# Design review: an antibody Fv against an actinomycete glutaredoxin-like protein

Target, a glutaredoxin-like protein from Actinomycetes: MADSQASTSPQSSDRQAIEVYWRPGCPFCRRLMRALRGSGLTLREVNIWEDAEAAARVRSVADGNETVPTVFIGDRALVNPSSRQVFAAIGHQPPPRLWDRLRGR

Starting Fv, numbered sequentially along each chain: VH: QVQLVQSGAEVKKPGSSVKVSCKASGGTFRNYIMSWVRQAPGQGLEWMGSIAHSYGDANYAQKFQGRVTITADESTSTAYMELSSLRSEDTAVYYCAREPNNALKHWGQGTLVTVSS VL: DIQMTQSPSSVSASVGDRVTITCRASQGIYRALNWYQQKPGKAPKLLIYASSNLQSGVPSRFSGSGSGTDFTLTISSLQPEDFATYYCQQSFNESTFGQGTKVEIK

Predicted complex (target, then binder):
């Protein structure tokens, strides 16, 4: 049984928009966005307190709640994901720390 | 119908730990934040921490950092709060409460924890 | 880190009175302010969320207002069942409760 995620999208990675829906003050949002920014991913950050349509989009995938952070990858929604769950969803491996790479030369 | 049912009252000695459970029914567990709030006799409400997801993405009040551990098990829809190094001032009713839309709408019945020698 | 200062600490009132309770945040919290009612031996009950939204099943004599740092809960005509302790709570980043306001019969 093959357990590898061998397939990669034939499409350009430039079209893989990652949308992070957030609100001011949210500690879970801050934690996730820090991790995703540090990984080199290009993020579209959407503040749901300033965008009624954005808030409605979150409610449509979160059982009617404005649960944030919520990450959209195209039509796929991840409600309150960890950074690991986001990376797995897009097939991304963040670069190893520079120290670890120097050790493994 | 949303319902939060907590474990029963406990009597503990100073220096020990207590773990209180809170079983939720109704709604999708991951769409809610579960909070723990305590109330000492004759005192006000004090937030202890919250958990957003079953794999332990918890946020703690600074006062309890290092003594409290909040966990959740999505498969059983149960949240837990463990408080260690108990002191007499930790005697309180401990509540779980569920946060749809950033407000504590649903509350458990409370669990009295008495710390005495 | 956000401190919530609630006043008054108690109020003595008669049935039919208008009661006003205020809550001040130590920094701006937008509209992330909730109000709860608690009766002895019972868990708190949510009254108002996001500063001014009336929770389902709560009588319309309760109302909330404010944004930023200054918030108000108003009971327009006090009823016998409204004698209780009221708490504000900021939900902006960490959940912090005010000290409470006891509304008691005059």
């Amino acid at each position: 049984m093959a357990d590898s995620q061998a397939s990669t999208s034939p499409q350009s990675s430039d079209r893989q928009a990652i949308e992070v829906y957030w609100r001011p003050g949210c500690p879970f949002c801050r934690r996730l966005m820090r991790a995703l920014r540090g990984s080199g991913l290009t993020l579209r950050e959407v503040n749901i307190w300033e965008d009624a349509e954005a808030a409605a989009r979150v409610r449509s995938v979160a059982d009617g709640n404005e649960t944030v952070p919520t990450v959209f990858i195209g039509d796929r929604a991840l409600v309150n994901p960890s950074s690991r769950q986001v990376f797995a969803a897009i097939g991304h491996q963040p670069p190893p720390r520079l120290w670890d790479r120097l050790r493994g030369r | 119908q949303v319902q939060l049912v907590q474990s029963g009252a406990e009597v503990k000695k100073p220096g020990s730990s207590v773990k209180v459970s809170c079983k939720a029914s109704g709604g999708t567990f991951r769409n809610y934040i579960m909070s723990w709030v305590r109330q000492a006799p004759g005192q006000g409400l004090e937030w202890m921490g919250s958990i957003a997801h079953s794999y332990g993405d918890a946020n703690y009040a600074q006062k309890f950092q290092g003594r409290v551990t909040i966990t959740a098990d999505e498969s059983t829809s149960t949240a837990y709060m463990e408080l260690s190094s108990l002191r007499s001032e930790d005697t309180a009713v401990y509540y779980c409460a569920r946060e749809p839309n950033n407000a504590l709408k649903h509350w458990g019945q409370g669990t009295l924890v008495t710390v005495s020698s | 880190d956000i401190q919530m200062t609630q006043s008054p600490s108690s109020v003595s009132a008669s049935v039919g009175d208008r009661v006003t309770i205020t809550c001040r945040a130590s920094q701006g919290i937008y509209r992330a302010l909730n109000w709860y009612q608690q009766k002895p031996g019972k868990a708190p009950k949510l009254l108002i969320y996001a500063s001014s939204n009336l929770q389902s099943g709560v009588p319309s004599r309760f109302s909330g207002s404010g944004s930023g740092t200054d918030f108000t809960l108003t009971i327009s005509s006090l009823q016998p069942e409204d004698f209780a302790t009221y708490y504000c709570q900021q939900s902006f980043n960490e959940s912090t409760f005010g000290q409470g306001t006891k509304v008691e019969i005059k």

However plausible they look, the structures and binding effects described here are computed predictions, not measurements.

## Step 1: heavy-chain N59→Q / light-chain Y30→G

Carrying heavy-chain N59→Q / light-chain Y30→G, the binder is predicted to bind worse than the starting design, which remains the template for further substitutions. Heavy-chain N59 rests against target P27 and F28, whereas the longer glutamine keeps only P27. Light-chain Y30 lies against target P24 and W49, and glycine gives up that surface. Light-chain F92 also loses target W49 and its backbone hydrogen bond to target R23. Removing the aromatic ring is a likely cost, but neither substitution is tested alone.

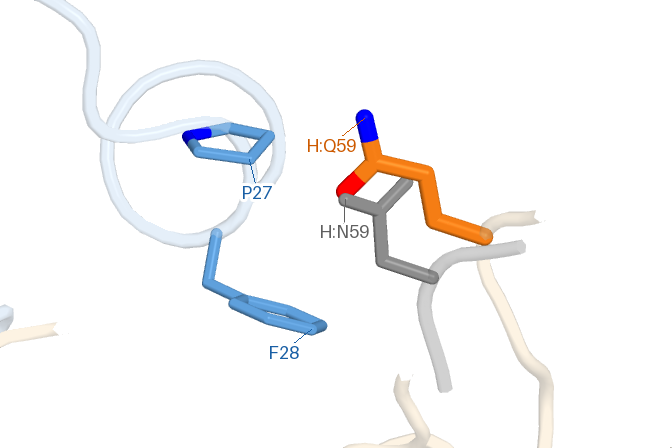
Heavy-chain N59→Q, with the old side chain in gray, the new one in orange, and target P27 and F28 in blue. Dashes in these pictures mark polar contacts in a single prediction; the text goes by what most predictions agree on, which may be fewer bonds.

## Step 2: heavy-chain R30→F

Variant heavy-chain R30→F is modelled as a binder roughly equivalent to the template, and is not kept. This CDR-H1 arginine only grazes target V61 and V79, and phenylalanine merely brushes target N80. Heavy-chain P100 gains contact with target N65 without evident benefit. Neither side chain at position 30 seems engaged enough to matter.

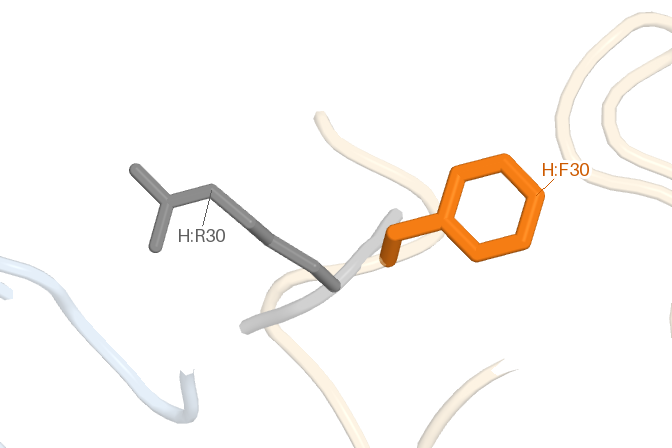
Heavy-chain R30→F, with the old binder laid onto the new pose and no target residue near enough to draw.

## Step 3: light-chain S91→W / F92→S

What light-chain S91→W / F92→S does to predicted binding is weaken it greatly, so the template stands. Both original CDR-L3 residues hydrogen-bond through their backbones to target R23, and F92 covers target P24, G25 and W49. The variant cannot be placed reliably on the target, so its contacts are unknown. Tryptophan may crowd the site, serine may leave the nonpolar patch bare, or both.

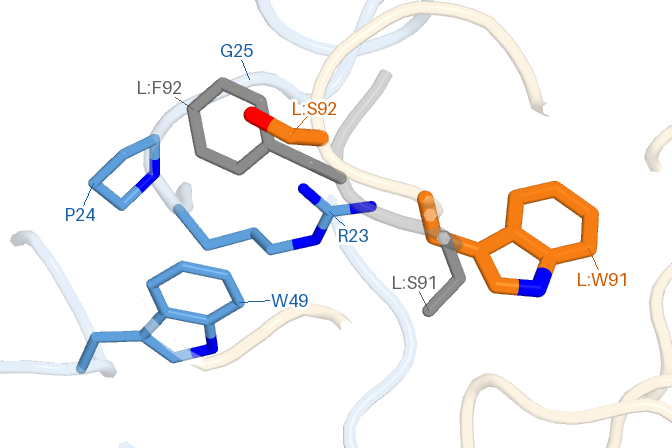
Light-chain S91→W / F92→S laid onto the earlier design's pose, with target R23, P24, G25 and W49.

## Step 4: heavy-chain D57→Y / N101→G

Heavy-chain D57→Y / N101→G is predicted to render the binder neither more nor less potent at binding the target, and the pair is set aside. In CDR-H2, tyrosine trades the aspartate's salt bridge with target R31 for packing against both F28 and R31. In CDR-H3, glycine loses the asparagine's hydrogen bond to the backbone of target E66. The added packing may offset the polar losses, or those exposed bonds may be worth little.

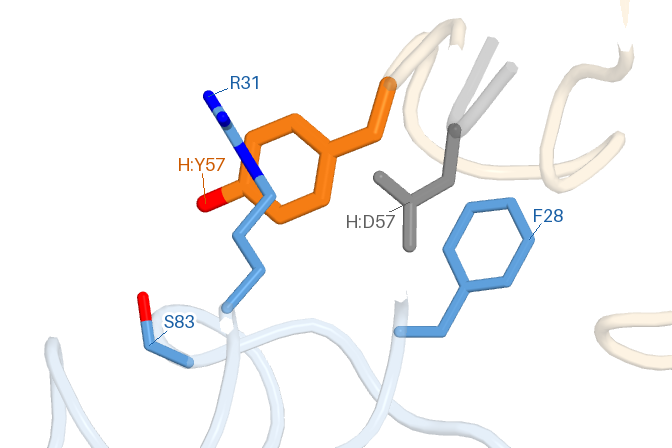
Heavy-chain D57→Y beside target F28, R31 and S83.

## Step 5: heavy-chain Y55→S

Carrying heavy-chain Y55→S, the binder is expected to bind better, and it becomes the template. Both tyrosine and serine at this CDR-H2 position touch target S82. The gains appear in CDR-H1, where the backbone of heavy-chain T28 and the side chain of Y32 hydrogen-bond to target D63, and heavy-chain N31 meets target V79. The smaller residue plausibly lets the heavy chain settle closer to these parts of the target.

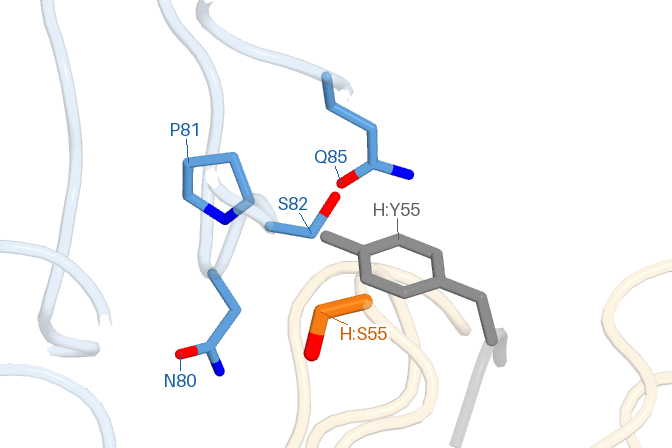
Heavy-chain Y55→S, with the old binder laid onto the new pose, near target N80, P81, S82 and Q85.

## Step 6: heavy-chain T28→N / light-chain F92→V

Variant heavy-chain T28→N / light-chain F92→V behaves in the prediction as a compromised binder, and is dropped. Heavy-chain N28 loses the backbone hydrogen bond to target D63. Light-chain V92 keeps its backbone bond to target R23 and its contact with G25, but no longer reaches P24 or W49. Valine appears too short to replace the ring, although the heavy-chain substitution may share the blame.

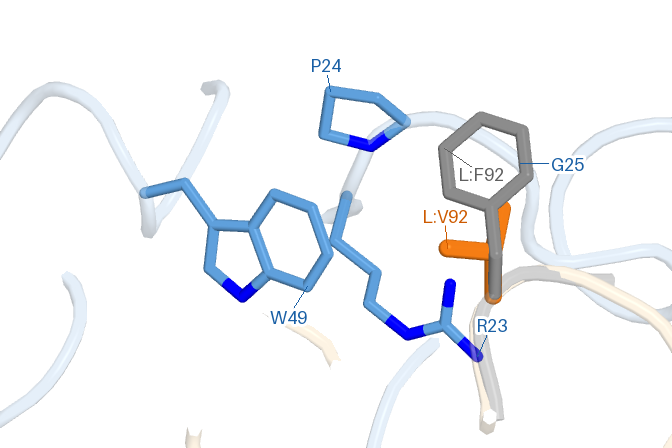
Light-chain F92→V with target R23, P24, G25 and W49.

## Step 7: heavy-chain R30→M / Y32→H

What heavy-chain R30→M / Y32→H does to computed binding is leave it about as it is, and the template is unchanged. Methionine gives up the arginine's faint contact with target V79. Histidine only skims target D63 and N65, to which tyrosine hydrogen-bonds. Heavy-chain T28 and P100 also lose their respective holds on those residues, while the heavy-chain A58 backbone gains a bond to target R31. That gain may compensate, but the contacts do not clearly explain the tolerance.

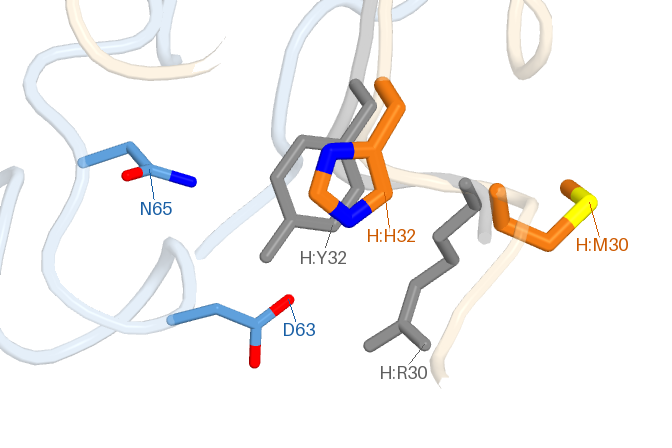
Heavy-chain R30→M / Y32→H with target D63 and N65.

## Step 8: heavy-chain R30→Y

Heavy-chain R30→Y renders the binder less potent in predicted binding, and is not kept. Tyrosine swaps a marginal contact with target V79 for an equally marginal one with D63. Heavy-chain T28 and Y32 lose their hydrogen bonds to target D63, and heavy-chain D57 loses its salt bridge with target R31, though heavy-chain N59 gains target P27.

A shift across the interface may be responsible. Bulk alone is a poor explanation, since phenylalanine is tolerated here on the earlier template, and similar bonds disappear without net cost in steps 4 and 7.

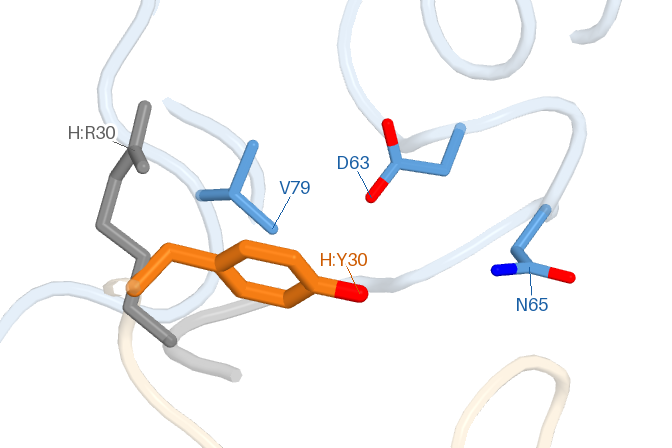
Heavy-chain R30→Y near target D63, N65 and V79.

## Step 9: heavy-chain N102→Y / light-chain N93→D

Carrying heavy-chain N102→Y / light-chain N93→D, the binder is predicted to bind better than the template, and both substitutions go forward. Heavy-chain N102 hydrogen-bonds to target R23, whereas tyrosine lies against R23 and E66 and bonds to the E66 backbone. Light-chain N93 hardly reaches target G25 and P27, but aspartate forms a salt bridge with R30 on a target helix.

Heavy-chain T28 and A58 also gain hydrogen bonds to target D63 and R31, respectively. Broader packing and charge pairing are both credible causes, and their shares cannot be separated.

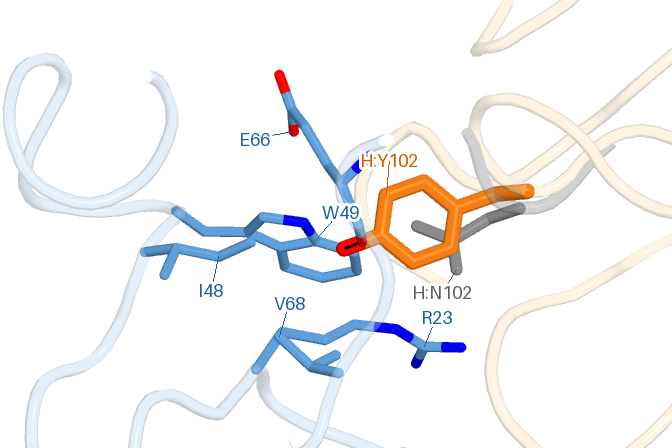
Heavy-chain N102→Y among target R23, I48, W49, E66 and V68.

## Step 10: heavy-chain S55→D / light-chain Y30→F

Variant heavy-chain S55→D / light-chain Y30→F is modelled as a severely compromised binder, and is discarded. Light-chain F30 preserves the contacts with target P24 and W49, and light-chain A32 joins it against W49. Heavy-chain D55, however, nearly loses target S82. Heavy-chain A52 parts from target N80, and hydrogen bonds vanish from heavy-chain S54 to the target V79 backbone and from heavy-chain T28 to target D63.

These losses point toward the aspartate, whose charge would be costly to strip of water in a close fit. A role for the missing tyrosine hydroxyl is not excluded.

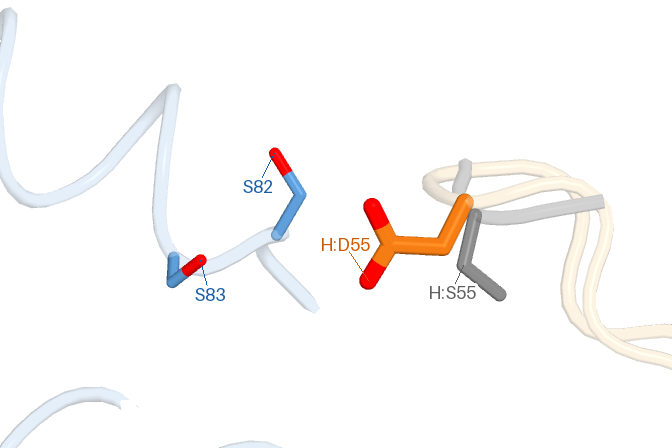
Heavy-chain S55→D, with the old binder laid onto the new pose, beside target S82 and S83.

## Step 11: heavy-chain T28→P / light-chain F92→Y

What heavy-chain T28→P / light-chain F92→Y does to predicted binding is leave it essentially unchanged, so the template stays. Proline, which has neither a hydroxyl nor a backbone NH, replaces hydrogen bonding to target D63 with simple packing. Light-chain Y92 reproduces the phenylalanine's contacts. Elsewhere, heavy-chain Y32 bonds to target N65 and heavy-chain S54 to the target N80 backbone, while light-chain Y30 loses target P24. These changes may balance.

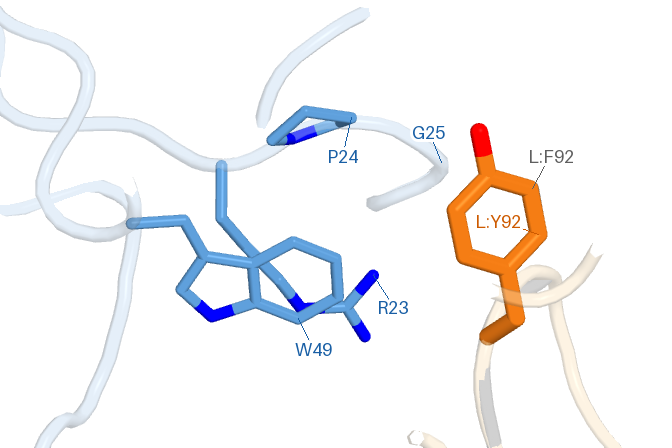
Light-chain F92→Y with target R23, P24, G25 and W49.

## Step 12: light-chain F92→Y

Light-chain F92→Y alone renders the binder about as potent as the template in computed binding, and is not adopted. The backbone bond to target R23 persists, and the ring still covers target P24, G25 and W49. Light-chain Y30 again loses target P24 without apparent cost. Alongside the serine and valine variants, this suggests that the ring matters and the hydroxyl adds little.

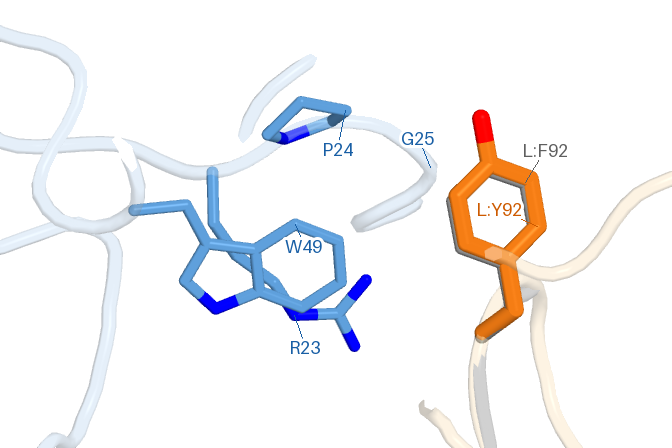
Light-chain F92→Y as a single substitution, beside target R23, P24, G25 and W49.

## Step 13: heavy-chain S55→G

Carrying heavy-chain S55→G, the binder is expected to bind worse than the template, so serine stays. Glycine loses target S82. As in step 10, heavy-chain T28, A52 and S54 lose their respective interactions with target D63, N80 and V79. A new backbone bond from heavy-chain D57 to target R31 does not make up the difference. Smallness alone seems insufficient: serine may fill the space and steady the loop, where glycine leaves it empty and flexible.

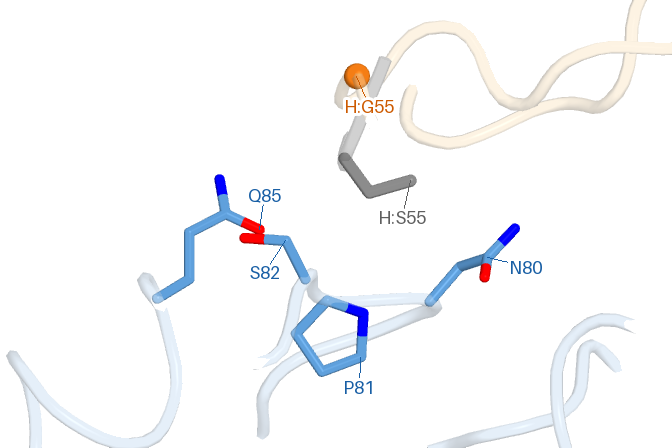
Heavy-chain S55→G near target N80, P81, S82 and Q85.

## Step 14: heavy-chain P100→F / light-chain E94→Y

Variant heavy-chain P100→F / light-chain E94→Y behaves in the prediction as an improved binder, and becomes the template. Heavy-chain P100 scarcely meets target N65, whereas phenylalanine lies across G64 and N65. Light-chain position 94 contacts target P27 before and after, though an aromatic face may suit proline better than glutamate does.

New hydrogen bonds join the heavy-chain N101 backbone to target N65, heavy-chain Y102 to target E66, and heavy-chain S54 to the target N80 backbone. Replacing proline may let CDR-H3 fit the target loop more closely, but the gain belongs to the pair.

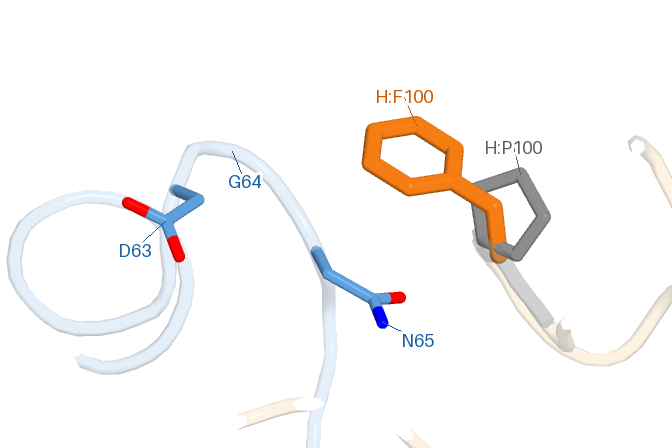
Heavy-chain P100→F beside target D63, G64 and N65.

## Step 15: heavy-chain D57→I / Y102→I

What heavy-chain D57→I / Y102→I does to modelled binding is leave it much as it is, and the template is retained. Heavy-chain I57 loses the salt bridge but still touches target F28 and R31, and adds S82. Heavy-chain I102 only grazes target R23, giving up the tyrosine's packing and its hydrogen bonds to target W49 and E66. Heavy-chain S55 also loses target P81. The contacts do not explain why so much loss is tolerated.

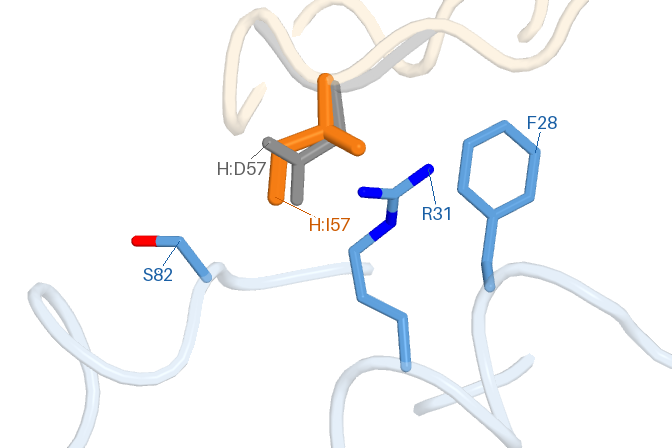
Heavy-chain D57→I with target F28, R31 and S82.

## The resulting design

The best design is the step 14 template, predicted to bind far better than the start, with a confidently modelled interface. It carries heavy-chain Y55→S / P100→F / N102→Y and light-chain N93→D / E94→Y.

Final Fv: VH: QVQLVQSGAEVKKPGSSVKVSCKASGGTFRNYIMSWVRQAPGQGLEWMGSIAHSSGDANYAQKFQGRVTITADESTSTAYMELSSLRSEDTAVYYCAREFNYALKHWGQGTLVTVSS VL: DIQMTQSPSSVSASVGDRVTITCRASQGIYRALNWYQQKPGKAPKLLIYASSNLQSGVPSRFSGSGSGTDFTLTISSLQPEDFATYYCQQSFDYSTFGQGTKVEIK

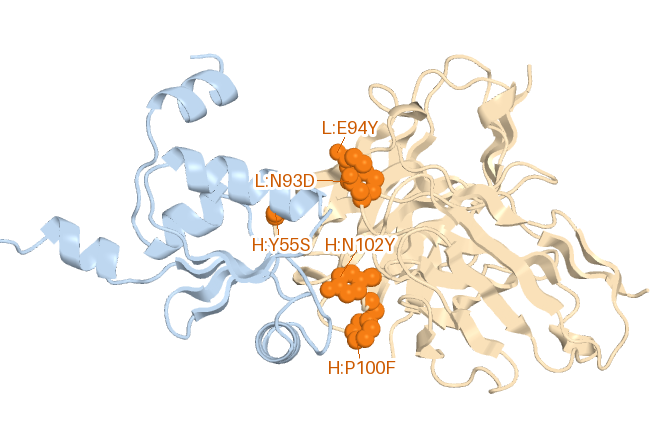
The whole final complex, with the target in pale blue, the binder in pale orange, and side chains that differ from the start as orange spheres.

## What the predictions favor

On the light chain, the predictions favor aromatic rings at positions 30 and 92 against target P24 and W49, with phenylalanine or tyrosine serving at 92. The backbones of light-chain S91 and F92 hold target R23. On the heavy chain, the clearest preference is a small, neutral, polar residue at 55 beside target P81 and S82, where serine outperforms both tyrosine and glycine. Nearby, heavy-chain S54 bonds to the target backbone, while heavy-chain I33, A52, D57 and N59 surround target F28.

Aromatic residues at heavy-chain 100 and 102 are favored along target G64 to E66, together with an acid at light-chain 93 facing target R30 and tyrosine at light-chain 94 over target P27. That support comes only from paired substitutions, and neither heavy-chain Y102 nor the heavy-chain D57 salt bridge appears indispensable.

Nothing tried at heavy-chain 30 improves predicted binding, and tyrosine there weakens it. With the caution that each is tested alongside another substitution, the predictions also argue against aspartate at heavy-chain 55, tryptophan at light-chain 91, and removing the ring from light-chain 30 or 92.